Engineer: The binder covers a surface of loops and helices, rich in arginines and aromatic residues, on a Streptomyces protein containing a bacterial transcriptional activator domain.

The target is: MPGCKDCAAPWAAIPPATPTCPRRSSGDDPYRLSPSVRCDWNRFLQLAERALPLGPAGLPDLERALALVRGRPFRGRPLPWAEPYQQEMITRIIDVTHTVATYRTPAGPHHDLSAARQAVATGLDVDDAAELLYRDWMRIEAVAGNRQGLHTAVTHVQQVNRALDCSLELATEQLVNDLLNGSSAAVRI

The starting minibinder, of 84 residues, is: MSEIYIYFASPEILIEMLREGFKISARRVNGKPVLEVTEPEDGDSETERFFPDNDDGDPTDEEADAIIAELEALLAALEAEAAQ

Modelled complex:
């Protein structure tokens, strides 16, 4: 049966050719821009790729990358031939979002719930069905002690899955149970 | 926020947009070089910003002119391909 998380989408298992700015090193490529020129997406990738291996030291670059995101690519126009590139962009943005939330949510030297919320908001603006990011949102509100915010996040992910005729992922069900029934036991990253 | 994240990572996407009747031009908007993509039949326009290869932000007028020239050359090549 169609389910958003039971569909092993081919795009998830098979990487498309990496979408890059026209600045590609392919030898005799007439579409190549000078290395002195950058587009928003190429800058996003540059920042993310150098920052992700650095752990929390990469946070400034990860947050700069998210600041380039202005919403869902090609909003409102069905461009089926562009869809694999759109999905690649969305996947990369969600990964950066989740990483920032992971570093900014727990207590410690990188703690900043405002920054974590901002990151999750950016990612959900790009893909409002990304269940991973609803889990991040729930963790943020649990750490904040914001029970109303936690219930709001749970309601939203339930509404999204109901609209998609999908059940919640097991990880999400476990997190909801832990946070609503187990007080502080599940507030870990 | 009315801005759209529209840059396409490959020339193949831009060629297909041209074949479908989108209009693509290289322009300056508020001093910044952009590719502007306009839907067929007087539809909405979207822009993709371009920058010098540095982390400091806005180009000088000379840098912006150079970027525009490169974008125009790119578009000429893409238009020739799309017409085939």
């Amino acid at each position: 049966m169609p389910g958003c998380k039971d569909c092993a989408a081919p795009w998830a298992a098979i990487p498309p050719a990496t979408p890059t700015c026209p600045r590609r090193s392919s030898g005799d490529d007439p579409y190549r821009l000078s290395p002195s020129v950058r587009c928003d997406w190429n800058r996003f990738l540059q920042l993310a790729e150098r920052a992700l291996p650095l752990g929390p030291a990469g946070l400034p670059d990860l947050e700069r990358a998210l600041a380039l995101v202005r919403g869902r690519p090609f909003r409102g126009r069905p461009l089926p031939w562009a869809e694999p590139y759109q999905q690649e962009m969305i996947t990369r943005i969600i990964d950066v979002t989740h990483t920032v939330a992971t570093y900014r949510t727990p207590a410690g030297p990188h703690h900043d719930l405002s920054a974590a919320r901002q990151a999750v908001a950016t990612g959900l603006d790009v893909d409002d069905a990304a269940e991973l990011l609803y889990r991040d949102w729930m963790r943020i509100e649990a750490v904040a002690g914001n029970r109303q915010g936690l219930h709001t996040a749970v309601t939203h992910v339930q509404q999204v899955n109901r609209a998609l005729d999908c059940s919640l992922e097991l990880a999400t069900e476990q997190l909801v149970n832990d946070l609503l029934n187990g007080s502080s036991a599940a507030v870990r990253i | 926020m009315s801005e759209i994240y529209i840059y396409f990572a490959s020339p193949e996407i831009l060629i297909e947009m041209l074949r479908e009747g989108f209009k693509i031009s290289a322009r300056r908007v508020n001093g910044k070089p952009v590719l502007e993509v306009t839907e067929p039949e007087d539809g909405d326009s979207e822009t993709e910003r371009f920058f010098p290869d540095n982390d400091d932000g806005d180009p000088t007028d000379e840098e912006a002119d150079a970027i525009i020239a490169e974008l125009e050359a790119l578009l000429a090549a893409l238009e020739a391909e799309a017409a085939q």

Analyst: Every structure and binding change here is computed by a model, not measured. Each candidate is compared with the reference, the best design so far.

Engineer: The first candidate has F8P, E39D and D55P. In the binder's loops, F8 touches target F74, while D55 bonds to target R43 and R50. Strand residue E39 pairs with target R77. Gain or loss?

Analyst: A predicted gain, making this the reference. The pose shifts: P8 nestles against target W41, F74 and M89, D39 bridges target R75 and R77, and P55 meets target R43, Q46 and R64. Proline may stiffen the loops, but no substitution is isolated.

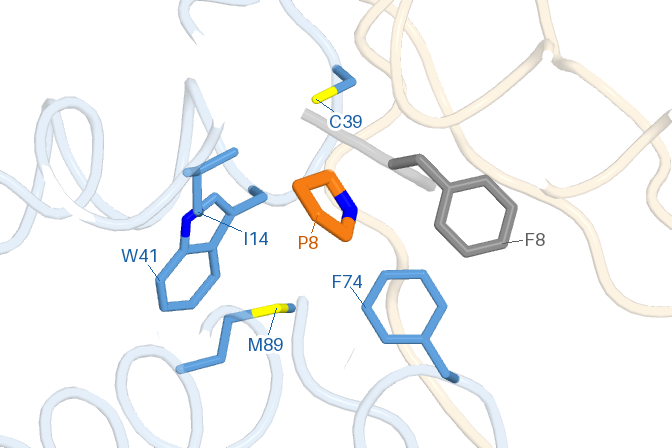
F8P, with the old side chain gray, the new one orange, and target residues including W41, F74 and M89 blue. Throughout, dashed lines are the polar contacts of just the one model drawn; some don't hold up in repeat predictions, and the text doesn't count them.

Engineer: Loop residue A9 touches target C39, and E81, in the binder's second helix, touches target Y31. Is binding impaired by A9W with E81I?

Analyst: Yes, in the prediction. Both new side chains keep the same partners, so the contacts explain little. Binder D42 loses its salt bridge to target R75, which may contribute.

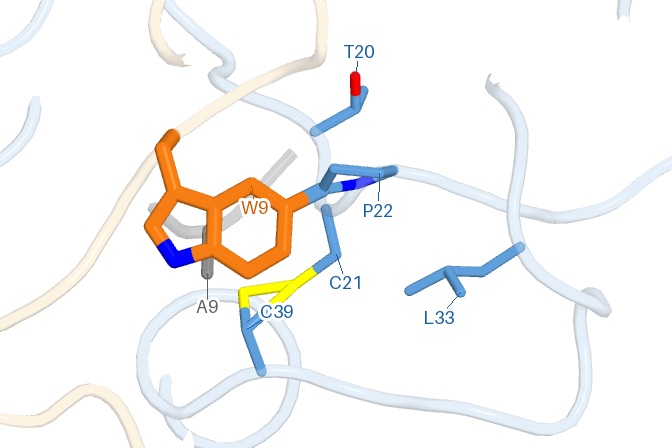
A9W near target L33 and C39.

Engineer: Strand residue T47 hydrogen-bonds to target R70, loop residue D53 holds target S36, R38 and Q46, and E81 touches target Y31. Would binding stay the same with T47M, D53F and E81Y?

Analyst: No, it is predicted to fall sharply, and the binder cannot be placed reliably. Removing polar side chains, including the salt bridge to target R38, is a plausible cause.

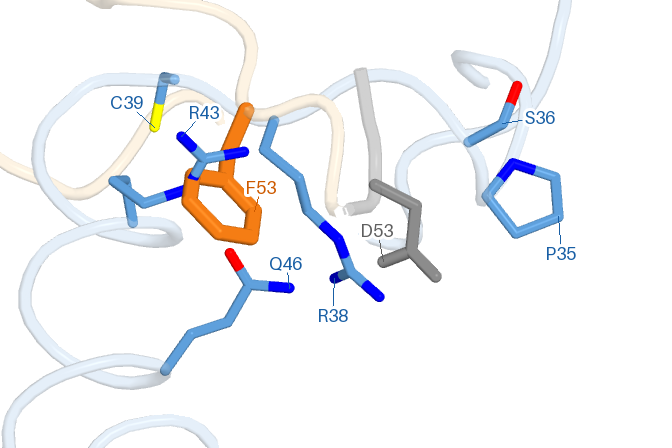
D53F, laid onto the earlier pose, near target S36, R38 and Q46.

Engineer: Do E16D, F22N and I67K make a weaker binder? First-helix E16 lies against target W81, loop residue F22 against target R77, and second-helix I67 against target V37.

Analyst: Yes, far weaker as modelled, with no dependable pose. Putting charged lysine against a hydrophobic valine may be costly, though any of the three could be responsible.

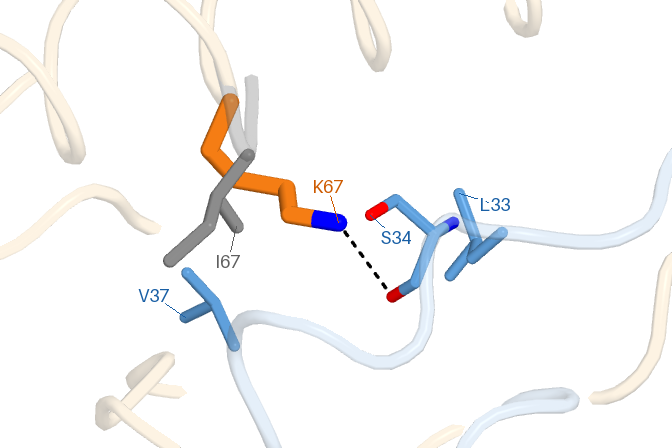
I67K near target L33, S34 and V37.

Engineer: In the binder's loops, Y7 touches target F74, while F51 pairs backbones with target R38 and touches C39, D40, R43 and L68. Are Y7M and F51Y a gain or a loss?

Analyst: A computed gain, and both carry forward. M7 keeps target F74, and Y51 adds a hydrogen bond to target D40. Its hydroxyl probably suits that acidic neighbour.

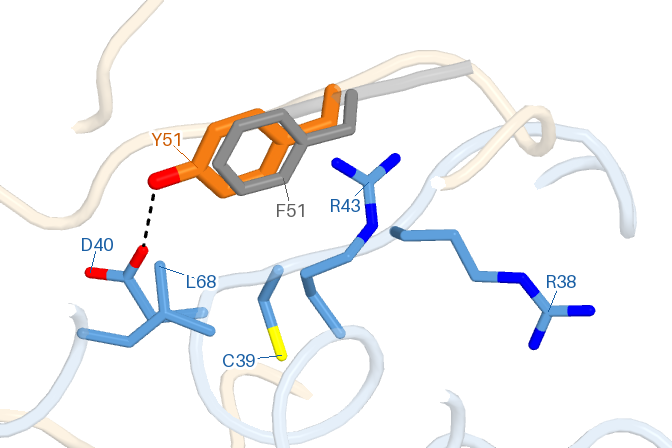
F51Y near target R38, D40 and R43.

Engineer: Binder P55 contacts target R43, Q46 and R64, and second-helix E70 touches target L33 and hydrogen-bonds to the S34 backbone. Do P55W and E70V impair binding?

Analyst: Yes, predicted binding suffers. W55 keeps only target R43, and V70 touches target I14 instead. The lost hydrogen bonds may outweigh the new hydrophobic contact.

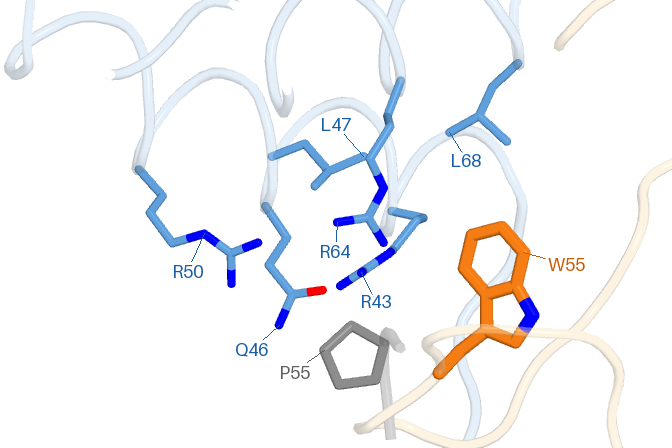
P55W near target R43, Q46 and R64.

Engineer: Loop residue I6 touches target D40, W41 and M89, and second-helix L74 rests on target Y31 and L33. With I6L and L74Y, would binding be unchanged?

Analyst: No, it is expected to decrease. L6 trades target M89 for V69 and bonds to the target F74 backbone. Y74 keeps the same partners, but binder E20 loses its hydrogen bond to target W81. This pair cannot show which substitution costs.

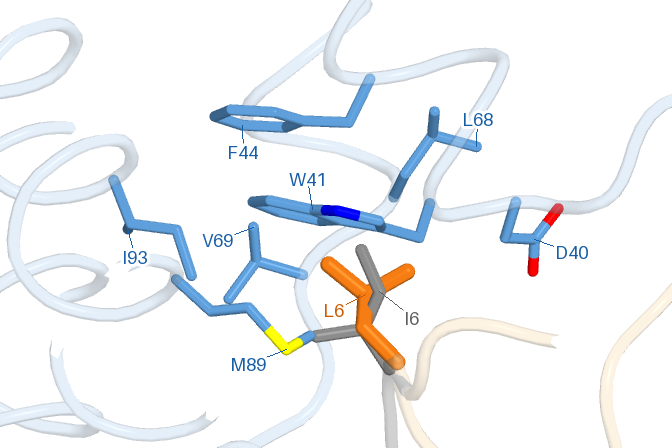
I6L near target D40, W41, V69 and M89.

Engineer: Does E16N alone, where the glutamate leans on target W81, weaken the binder?

Analyst: Not weaker, just about equivalent in the model, so the reference stays. N16 still touches that tryptophan, suggesting the contact needs no charge.

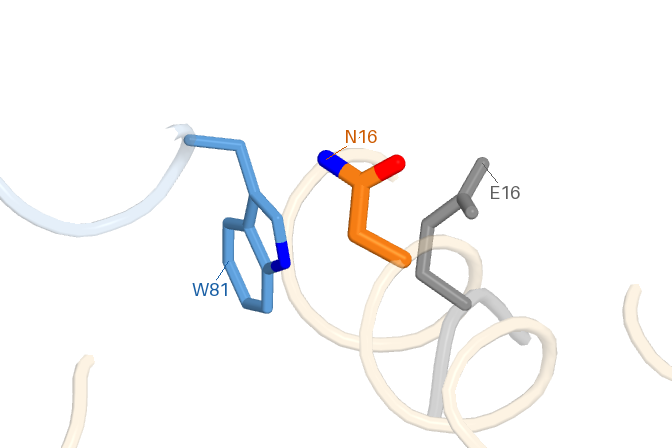
E16N beside target W81.

Engineer: Binder Y51 contacts target R38, C39, D40 and R43, and the backbone of loop residue N54 bonds to target R43. Is Y51I with N54D a gain or a loss?

Analyst: A predicted loss. The pose shifts, I51 holds only target D40, and D54 hardly reaches target R43. Branched isoleucine probably cannot replace the ring's broad packing.

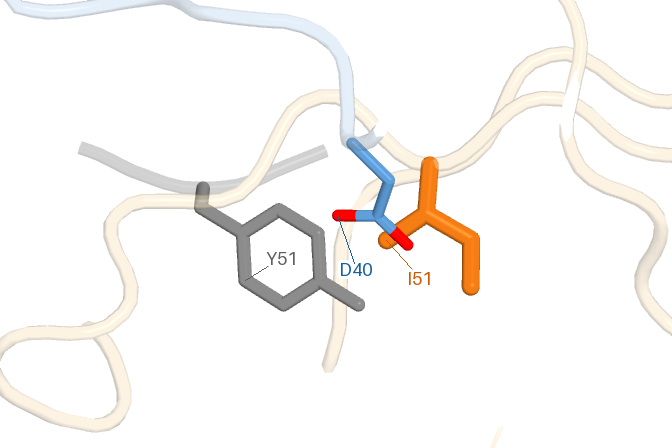
Y51I near target D40, with the old binder laid onto the new pose.

Engineer: Is binding impaired by Y51F alone, which removes the hydroxyl from the residue bonded to target D40?

Analyst: Yes, the model has it impaired. F51 keeps its backbone pairing with target R38 and touches R43, but loses C39 and D40. This isolates the hydroxyl's value, which likely lies in anchoring the ring.

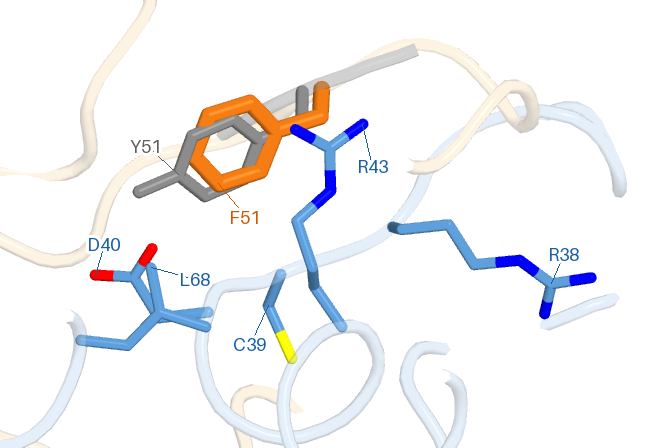
Y51F near target R38, C39, D40 and R43.

Engineer: Strand residue E48 hydrogen-bonds to the backbone of target D40 and sits near its charge, while N54 bonds to target R43. Would E48V with N54D leave binding the same?

Analyst: No, predicted binding increases, and both join the reference. V48 only grazes target C39 and D40, and D54 keeps the backbone bond. Relief of repulsion between acids is plausible, though D54 may also suit the nearby arginines.

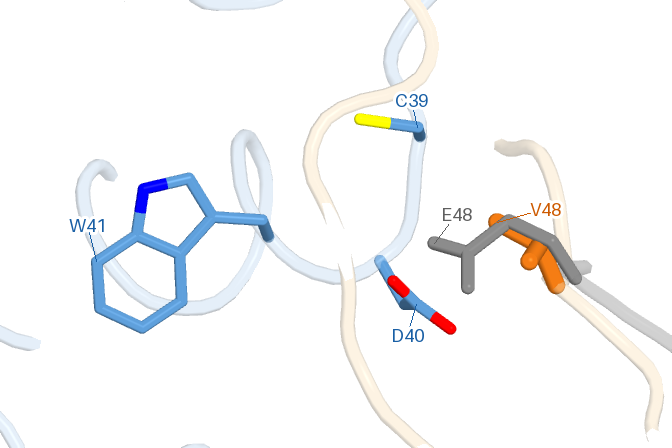
E48V near target C39, D40 and W41.

Engineer: Binder I6 now sits among target D40, W41, L68, V69 and M89, and binder F22 touches target R77. Do I6F and F22P make a weaker binder?

Analyst: Yes, much weaker by prediction. The pose shifts, F6 touches only target F74, and P22 makes no lasting contact. The ring may be too bulky for the pocket, or proline may distort its loop.

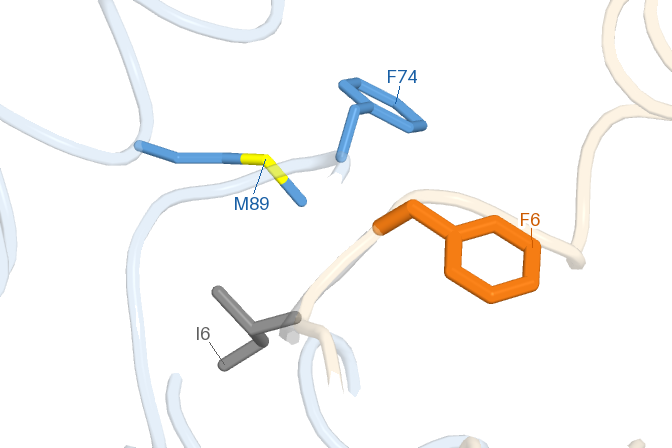
I6F near target F74 and M89, with the old binder laid onto the new pose.

Engineer: Starting from isoleucine in that same pocket, is I6L alone a gain or a loss?

Analyst: A modelled gain, and it becomes the reference. L6 touches target V69 and M89 and pairs backbones with F74. Leucine branches farther from the backbone, perhaps easing that bond. This casts suspicion on L74Y in the earlier pairing, although the reference has since changed.

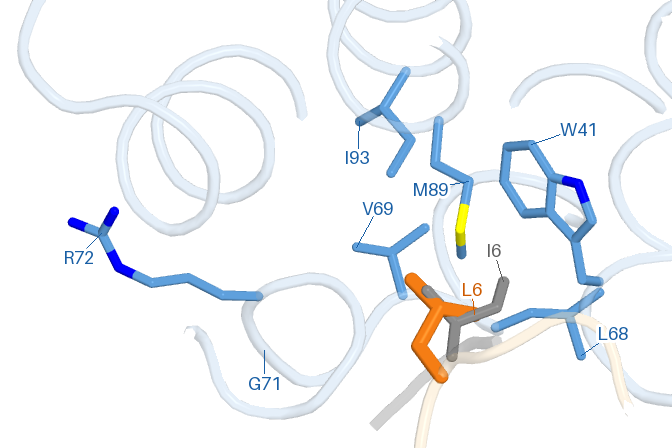
I6L near target W41, V69 and M89.

Engineer: First-helix M17 touches target F74 and W81, and binder L74 touches target Y31 and L33. Is binding impaired by M17L with L74Y?

Analyst: Yes, severely in the prediction. L17 loses target F74, as does the backbone of binder L6, while Y74 keeps its partners. Methionine's reach may matter, but it is not tested alone.

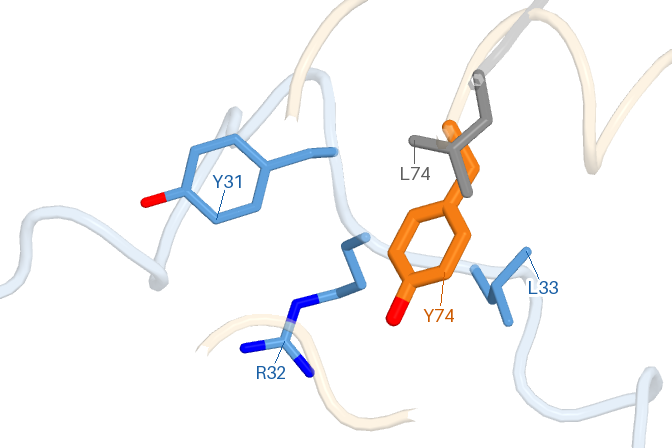
L74Y near target Y31, R32 and L33.

Engineer: Binder A73 has no stable target contact, and its neighbour L74 rests on target Y31 and L33. Would binding hold steady with A73R and L74Y?

Analyst: No, computed binding drops steeply. R73 bonds to the backbones of target P30 and R32, and Y74 adds target R32, yet binder M17 loses target F74. Every candidate with L74Y fares worse, so its bulk may unsettle packing elsewhere.

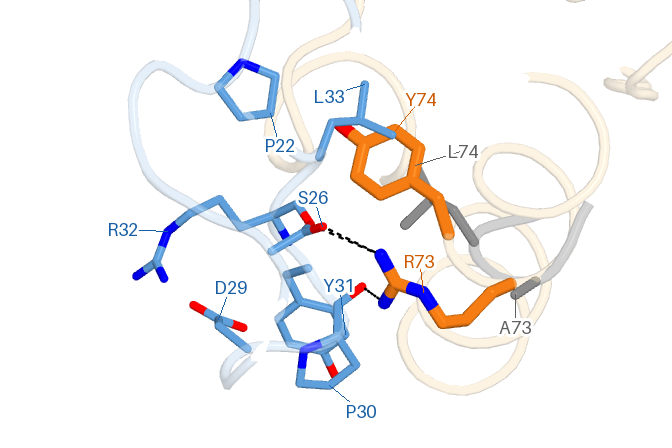
L74Y and A73R near target P30, Y31, R32 and L33.

Engineer: Which design is best overall, and what does this target want?

Analyst: The best carries I6L, Y7M, F8P, E39D, E48V, F51Y, N54D and D55P. It is predicted to bind far better than the start, with a confidently modelled interface.

Its sequence is: MSEIYLMPASPEILIEMLREGFKISARRVNGKPVLEVTDPEDGDSETVRFYPDDPDGDPTDEEADAIIAELEALLAALEAEAAQ

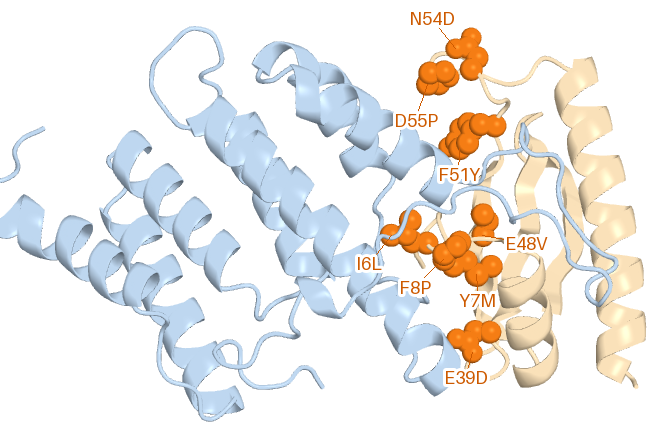
The final complex, target pale blue and binder pale orange, with side chains changed from the start as orange spheres.

Analyst: The predictions favor moderately sized nonpolar side chains on the target patch of W41, V69, F74 and M89: leucine at binder position 6 and, less certainly, proline at 8 and methionine at 7 and 17. They favor tyrosine at 51, bonding to target D40, and seemingly no acid at nearby 48.

Acids at binder 39, 41, 42, 44 and 46 meet target R75 and R77, while the binder loop carrying D53, P55 and D56 engages target R38, R43, R50 and R64. Binder I67, E70 and L74 cover the target loop from Y31 to V37.

The predictions argue against phenylalanine or isoleucine at 51. From combined substitutions only, they also disfavor aromatic rings at 6, 9, 53, 55 and 74, and lysine at 67.